# Side-chain substitutions in a helical minibinder against a Rhodospirillales hydrolase

The starting design is a 66-residue minibinder that lays two helices against a hydrolase from Rhodospirillales. The target sequence may represent a single domain of the enzyme.

Target sequence: MDATRASLLIIDVQEKLYPACQEPDQTVANCCFLVKCANRLGVPVLVTEQYPKGLGHTAPEILELVGQNGDGPEGGNVISKVAFSAVSADGFIDKIEENTGRDQVVVVGMETHVCVLQTVMELIERGREVYLVADAVTSRSMHDKIFAIERMRDAGAKIVTRESVMFEWLRVAGTPEFKELSALIK

Starting design: SRLERIDRMLDRMNEQTDQMIAALKREVAANAGDRRRVAALKRRIKRLYSRKWDIFLDKMRVEAQR

A model of the two together, with the target as the first chain:
């Protein structure tokens, strides 16, 4: 995994949806962890929201961090949808293609077996290298999460964890960025 | 139309669900020392958030009939 080839995709981590899911606070915290890594290492962030009129907007702690990178709603990096796959959302393909040379997509969000699954499958079909962050995705049912991850792995998604992503992007200990980011994993 | 009436009813159900969540969150705060009651209140809050997803699905079923 290469930070210069990566984009972070946050799928539907919304204030009126994530509390219904398994391990909701830890999932949001792991998303925030990855946004902090992305911000420090220059990895662009793209966010989707499912029907925000009814399900609310992205968790405010995530939006605040995304906004520090200039990738917030005012930059057009928060895309609303009613399609389950983000790939089918109006403007998504245009936004992800603005990040020229970034063929690695690191995926977090919910639900693992709905919007995450369909998005990952379509990104793979389009030739992207997809990294699914297993401790930063969730569903209302653990059973749905587990079997969706197995299906995505079978399709060629690379299953990783938040800490694995950080170390693969850093590559080298003893740098200023390593010192800053490694402090997050206490 | 009939579809518009159903759509407005789903919006009202969504608002009522939000109000119920807000009320239960206030009860959690008022009962912070009672761990068993707080756990029960939090389980009900979780089910109400799951209802919001179900309301979303119903709204999409209405949209599909237009």
């Amino acid at each position: 995994m290469d930070a210069t080839r990566a984009s972070l995709l946050i799928i539907d981590v919304q204030e009126k949806l994530y509390p219904a899911c398994q391990e909701p606070d830890q999932t949001v915290a792991n998303c925030c962890f990855l946004v902090k890594c992305a911000n420090r290492l220059g990895v662009p962030v793209l966010v989707t929201e499912q029907y925000p009129k009814g399900l609310g907007h992205t968790a405010p702690e995530i939006l605040e961090l995304v906004g520090q990178n200039g990738d917030g709603p005012e930059g057009g990096n928060v895309i609303s949808k009613v399609a389950f796959s983000a790939v089918s959302a109006d403007g998504f393909i245009d936004k992800i293609e603005e990040n020229t040379g970034r063929d690695q997509v690191v995926v977090v969000g919910m639900e693992t077996h709905v919007c995450v699954l369909q998005t990952v499958m379509e990104l793979i079909e389009r030739g992207r290298e997809v990294y699914l962050v297993a401790d930063a995705v969730t569903s209302r049912s653990m059973h749905d999460k587990i079997f969706a991850i197995e299906r995505m792995r079978d399709a060629g998604a690379k299953i990783v964890t938040r800490e694995s992503v950080m170390f693969e992007w850093l590559r080298v200990a003893g740098t200023p960025e390593f010192k800053e980011l490694s402090a997050l994993i206490k | 139309s009939r579809l518009e009436r159903i759509d407005r009813m789903l919006d009202r159900m969504n608002e009522q669900t939000d109000q119920m969540i807000a009320a239960l969150k206030r009860e959690v705060a008022a009962n912070a020392g009672d761990r068993r009651r707080v756990a029960a209140l939090k389980r009900r809050i979780k089910r109400l958030y799951s209802r919001k997803w179900d309301i979303f699905l119903d709204k999409m079923r209405v949209e599909a009939q237009r």

The binder's helix 2 supplies most of the contact. Its Lys46 and Tyr49 lie along the target's stretch from Lys16 to Cys21, while its Trp53 and Phe56 settle among target residues that include Gln50, Tyr51, Leu55 and Phe84. From helix 1, Asp18 forms a salt bridge with the target's Lys16.

All structures and binding changes here are computed by a model, not measured. Each step alters the parent, meaning the best design so far.

## Helix 1 and the surface around the target's Tyr51

Step 1. Is the predicted effect of R26A on affinity enhancing, neutral or detrimental?

Result: Neutral. Neither arginine nor alanine makes a lasting contact with the target from this helix 1 position, so trimming the side chain appears to cost nothing. The parent is unchanged.

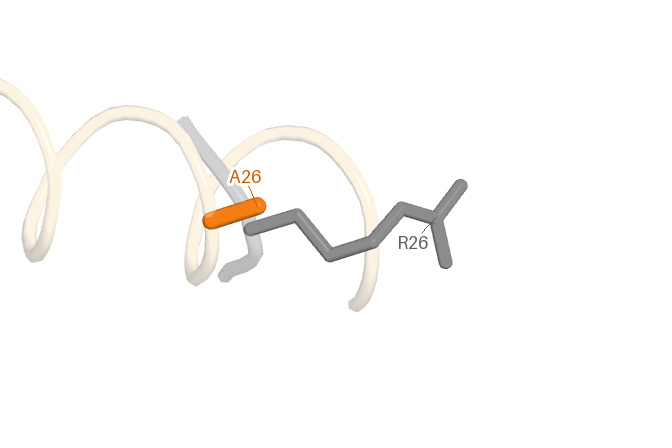
R26A has no target residue near enough to draw; in the close-ups, old side chains are gray, new ones orange and target residues blue. Here and below, any dashes link polar atoms that lie close in one sampled model; the text goes by what most predictions agree on, which may be fewer bonds.

Step 2. Is N14F expected to be favourable or unfavourable for binding?

Result: Favourable. On helix 1, Asn14 only grazes the target's Gly54, whereas phenylalanine rests against both Gly54 and Tyr51. Glycine leaves its backbone exposed, and a flat ring plausibly covers that surface better than a small amide. The binder's Lys52 also loses a close like-charge approach to the target's Lys16. N14F is carried forward.

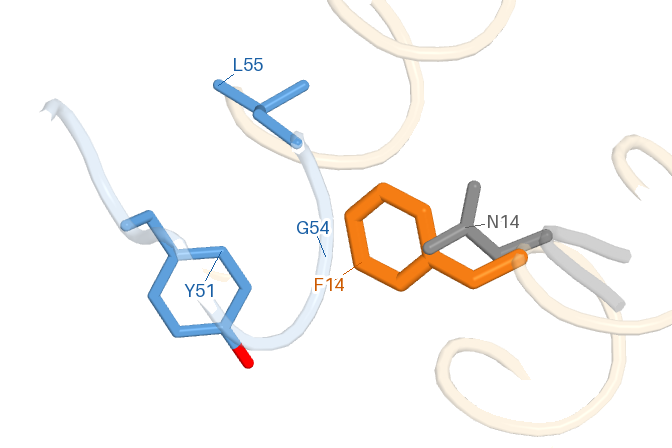
N14F with the target's Tyr51, Gly54 and Leu55.

Step 3. Briefly, what does K59F do to predicted binding?

Result: Impairs it. Lys59 on helix 2 brushes the target's Tyr51, but phenylalanine finds no stable partner, so it may simply leave a hydrophobic ring exposed. Elsewhere, the binder's Ser50 and Trp53 gain hydrogen bonds, while its Lys52 again approaches the target's positive Lys16. Lys59 stays.

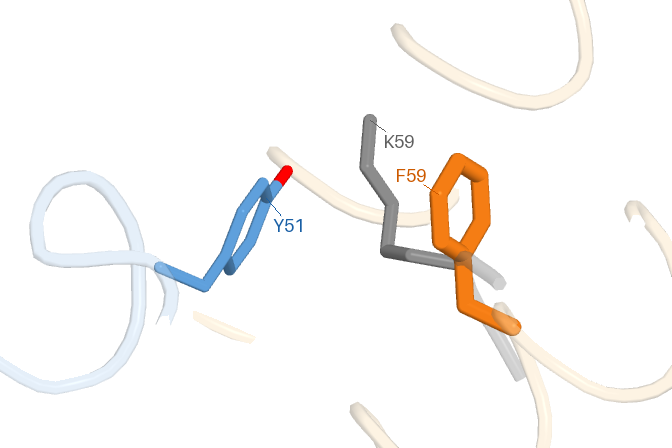
K59F with the target's Tyr51.

## Around the target's Lys16

Step 4. How would you classify K52N for modelled affinity: enhancing, neutral or detrimental?

Result: Enhancing. Lys52 on helix 2 lies against the target's Lys16 and Leu55 and hydrogen-bonds to the backbone of Gly54. Asparagine trades these contacts for a hydrogen bond to the Lys16 backbone, and the binder's Trp53 leaves the target's Gln50. A short, neutral amide seems to fit better here. Charge relief is a less certain explanation, since the two lysines are already apart in the parent. K52N is carried forward.

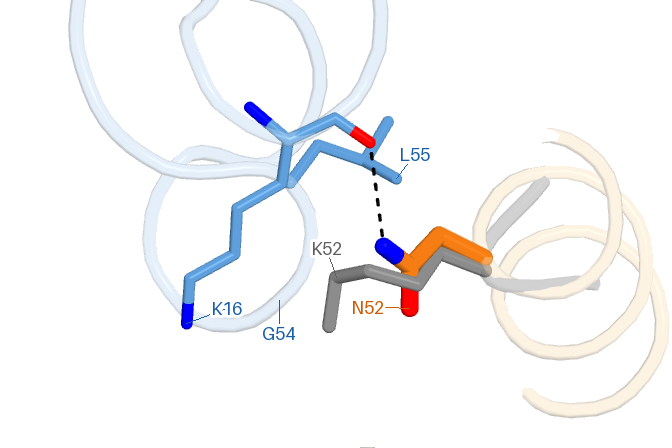
K52N with the target's Lys16, Gly54 and Leu55.

Step 5. Is Y49M favourable or unfavourable for computed binding?

Result: Unfavourable. From helix 2, methionine touches the same target residues as tyrosine: Lys16, Pro19 and Ala20. The binder's Lys46 loses a hydrogen bond to the Pro19 backbone, but the contacts otherwise explain little. A rigid ring probably matches the proline surface better than a flexible chain does. Tyr49 stays.

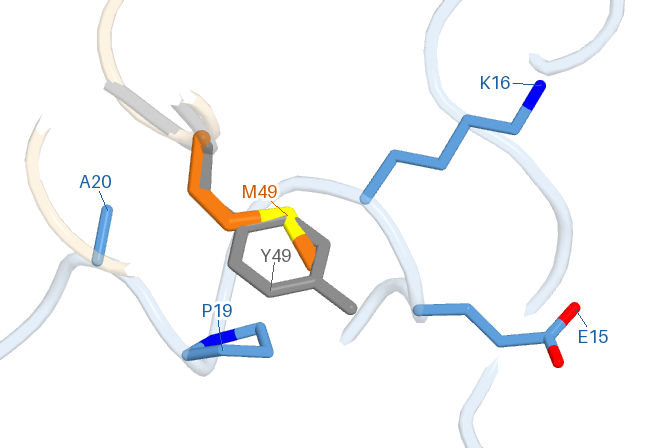
Y49M with the target's Glu15, Lys16, Pro19 and Ala20.

Step 6. In brief, how does D18Y+D54S affect predicted binding?

Result: Impairs it. Tyrosine at binder position 18 still leans on the target's Lys16 but cannot replace the aspartate's salt bridge. Position 54 on helix 2 has no lasting contact either way, and the binder's Lys46 and Ser50 lose hydrogen bonds to the target's Pro19 and Arg140, respectively. The missing charge pair is a likely cause, though neither substitution is tested alone. Both are dropped.

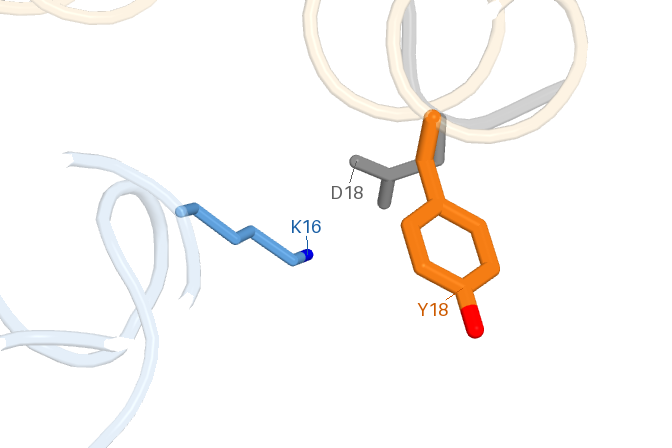
D18Y with the target's Lys16.

## The binder's flanking positions

Step 7. Is L10F+D58E predicted to be enhancing, neutral or detrimental for affinity?

Result: Enhancing. Neither position 10 on helix 1 nor position 58 on helix 2 steadily touches the target, before or after. However, the binder's Asp7 and Asp11 gain salt bridges with the target's Lys53, and its Trp53 returns to the target's Gln50. Meanwhile, the binder's Met60 leaves the target's Tyr51, and its Lys46 loses the bond to the target's Pro19. A small shift in how the helices sit could explain the gain, but neither substitution can be credited alone. Both are carried forward.

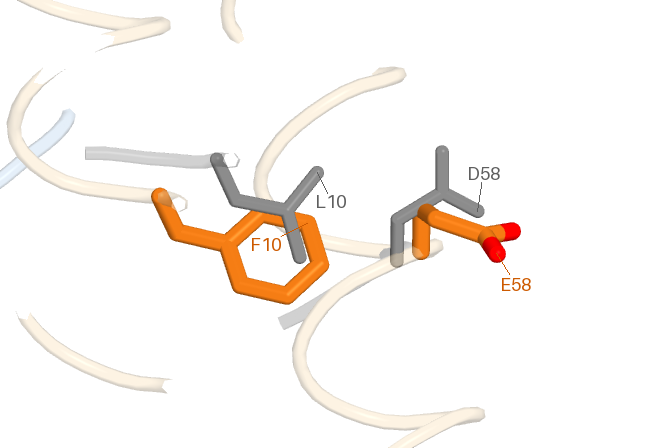
L10F+D58E, with no target residue near enough to draw.

Step 8. In this new parent, is R26A expected to be favourable or unfavourable for binding?

Result: Neither; it looks neutral. Binder position 26 still has no steady partner on the target, and the parent keeps its arginine.

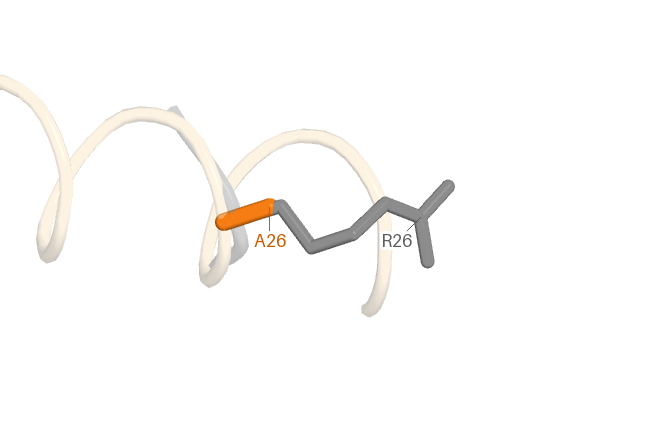
R26A, with no target residue in drawing range.

Step 9. Briefly, what does K42E do to modelled binding?

Result: No appreciable effect. Neither lysine nor glutamate engages the target from this helix 2 position, which may be why even a charge reversal is tolerated. It is not adopted.

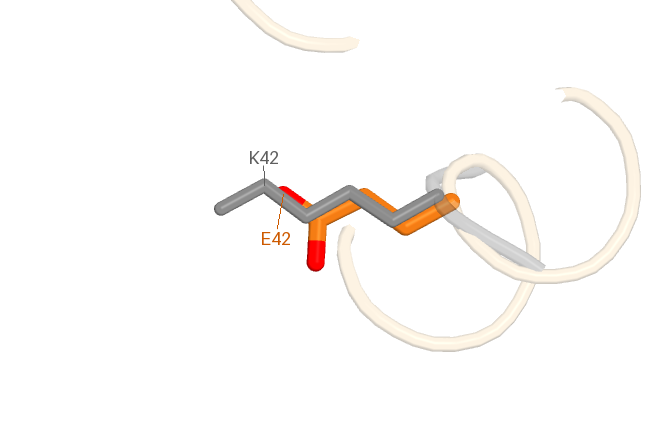
K42E, with no target residue close enough to show.

Step 10. Is the computed effect of E63V on affinity enhancing, neutral or detrimental?

Result: Neutral. Near the end of helix 2, neither side chain holds a target contact, so valine apparently has no target surface to bury. Glu63 stays.

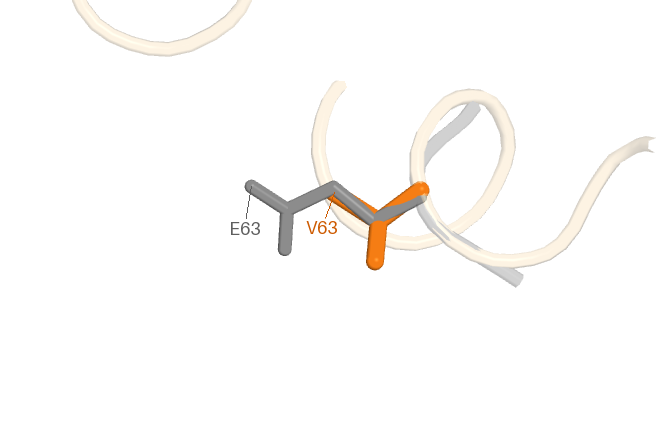
E63V, with no target residue near enough to draw.

## The target's Gln50 to Leu55 patch and the binder's periphery

Step 11. Is F14R favourable or unfavourable for predicted binding?

Result: Unfavourable. The binder's Phe14 covers the target's Tyr51, Gly54 and Leu55. Arginine keeps only Gly54 and brings a positive charge near the target's Lys53. The binder's Trp53 and Leu57 also lose some packing, although its Met60 gains some. Together with step 2, this suggests that the site prefers a hydrophobic ring to a polar side chain. Phe14 stays.

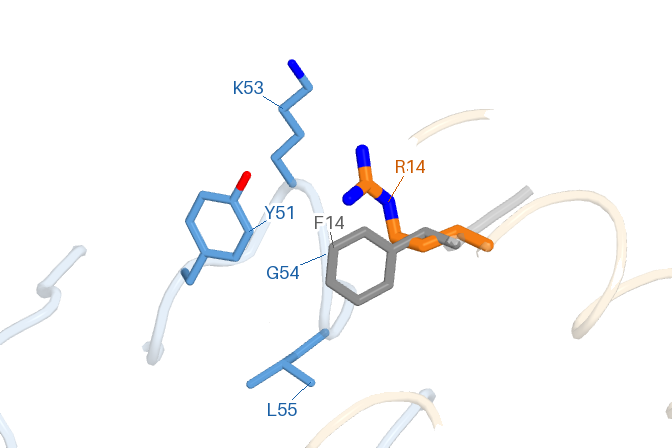
F14R with the target's Tyr51, Lys53, Gly54 and Leu55.

Step 12. In short, what is F56Q expected to do to binding?

Result: Impair it. Phe56 on helix 2 sits against the target's Gln50, Tyr51 and Leu55, and glutamine retains only the latter two. The binder's Asp7 also loses its salt bridge, and new contacts from its Asp11 and Lys46 do not appear to compensate. The smaller, polar side chain probably fills this space less well. Phe56 stays.

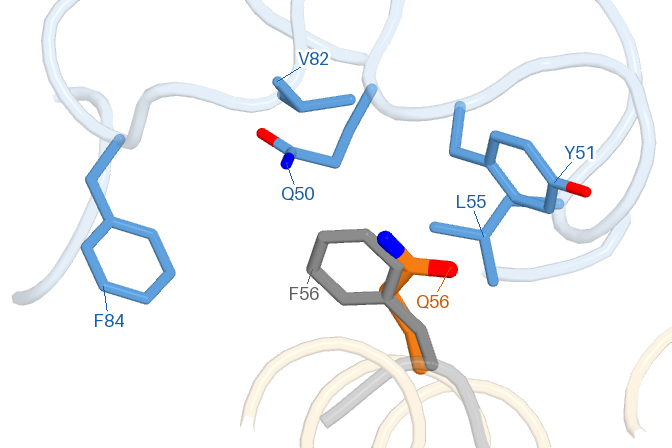
F56Q with the target's Gln50, Tyr51, Leu55, Val82 and Phe84.

Step 13. How would you classify K42E+E63V for predicted affinity: enhancing, neutral or detrimental?

Result: Neutral. As when they are changed separately, neither position engages the target. The binder's Lys46 regains its hydrogen bond to the target's Pro19, while its Trp53 slips off the target's Gln50. The parent is unchanged.

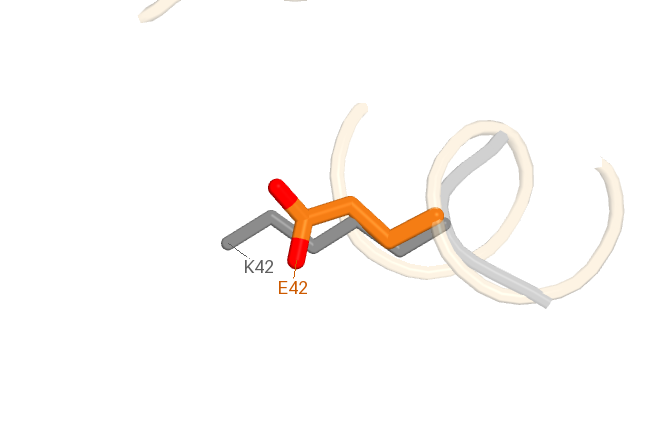
K42E, with no target residue in drawing range.

## The central face of helix 2 and its neighbours

Step 14. Is Y49S favourable or unfavourable for modelled binding?

Result: Strongly unfavourable. Serine still touches the target's Pro19 and Ala20, and it adds hydrogen bonds to the backbone of Lys16, Leu17 and Ala20. Yet the ring's packing against Lys16 disappears, and the binder's Trp53 and Leu57 lose contacts too. New polar bonds, including a salt bridge from the binder's Lys42 to the target's Asp25, seem a poor exchange for a broad aromatic surface. Tyr49 stays.

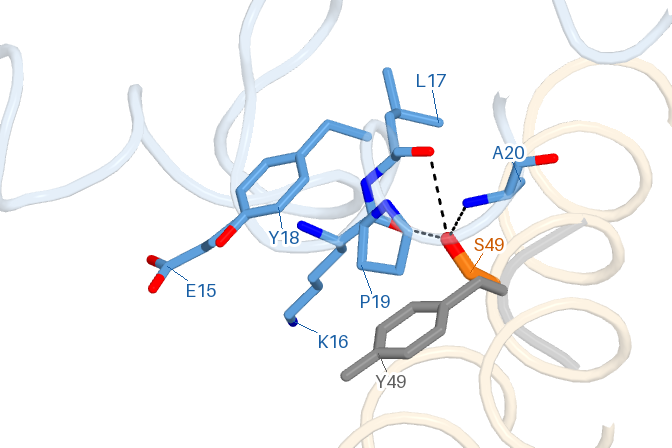
Y49S with the target's Glu15, Lys16, Leu17, Tyr18, Pro19 and Ala20.

Step 15. Briefly, what does F56E do to computed binding?

Result: Impairs it greatly. Glutamate hydrogen-bonds to the target's Gln50 and still touches Leu55, but gives up Tyr51. Among other rearrangements, the binder's Trp53 leaves the target's Leu55 and its Asp7 loses the salt bridge. The setback is larger than with the similarly sized glutamine, which suggests an added cost for partly burying a charge. Phe56 stays.

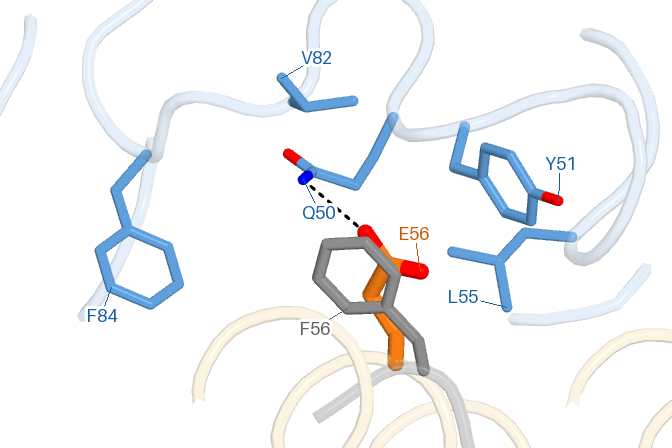
F56E with the target's Gln50, Tyr51, Leu55, Val82 and Phe84.

Step 16. Is the expected effect of Y49K on affinity enhancing, neutral or detrimental?

Result: Severely detrimental. Of the tyrosine's target partners, lysine keeps only Pro19, and the binder's Lys46 loses its hold on the target's Ala20 and Cys21. With methionine, serine and lysine all falling short, the ring's shape and nonpolar area both seem to matter. Tyr49 stays.

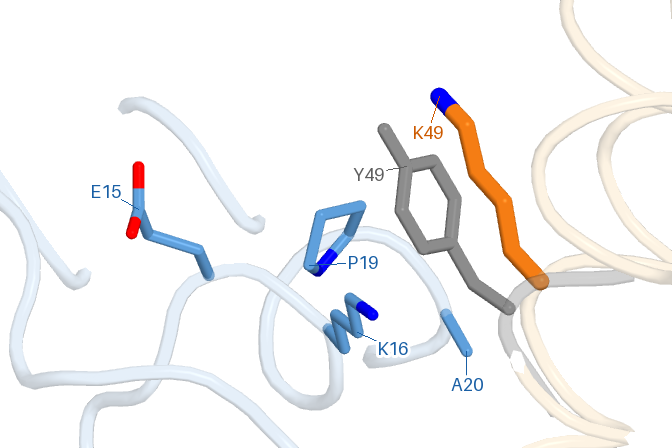
Y49K with the target's Glu15, Lys16, Pro19 and Ala20.

Step 17. Is D18V+N52D predicted to be favourable or unfavourable for binding?

Result: Strongly unfavourable. The salt bridge to the target's Lys16 moves from binder position 18 to position 52. Valine hardly reaches that lysine, and the asparagine's hydrogen bond to its backbone is lost. A charge pair from a different direction may not replace the original arrangement, though the effects of the two substitutions cannot be separated. Both are dropped.

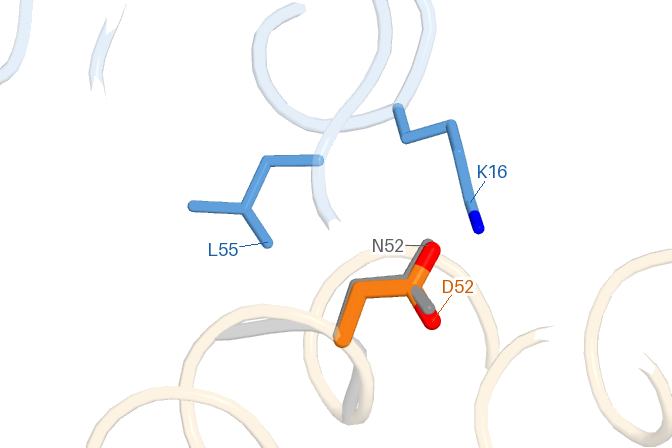
N52D with the target's Lys16 and Leu55.

## The whole interface

The best design is the one made in step 7. It carries L10F+N14F+K52N+D58E and is predicted to bind far better than the starting design, with a confidently modelled interface.

Final design: SRLERIDRMFDRMFEQTDQMIAALKREVAANAGDRRRVAALKRRIKRLYSRNWDIFLEKMRVEAQR

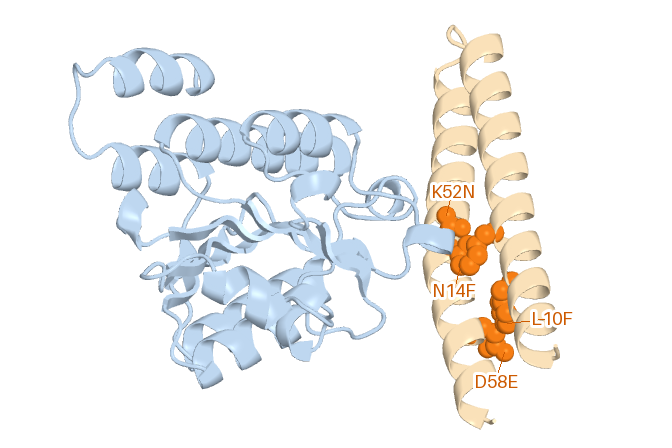
The final complex, with the target pale blue, the binder pale orange and the side chains changed from the start as orange spheres.

The predictions favour a binder with an aromatic centre. Its Phe14 and Phe56 cover the target's Tyr51 and Leu55, and its Tyr49 lies across the target's Lys16, Pro19 and Ala20. The binder's Trp53 also packs extensively, although no step tests it.

Around that centre, they favour well-placed polar groups: an acid at binder position 18 for the charge of the target's Lys16, and a short amide at position 52 for its backbone. They also favour the binder's Phe10 and Glu58 as a pair, accompanied by salt bridges from its Asp7 and Asp11 to the target's Lys53. The substitutions tried at binder positions 26, 42 and 63 make little difference.

The predictions argue against replacing the binder's rings at 14, 49 and 56, particularly with small or charged side chains, and against adding phenylalanine at 59, where it finds no partner. Removing Asp18 also looks costly, though that evidence comes only from paired substitutions.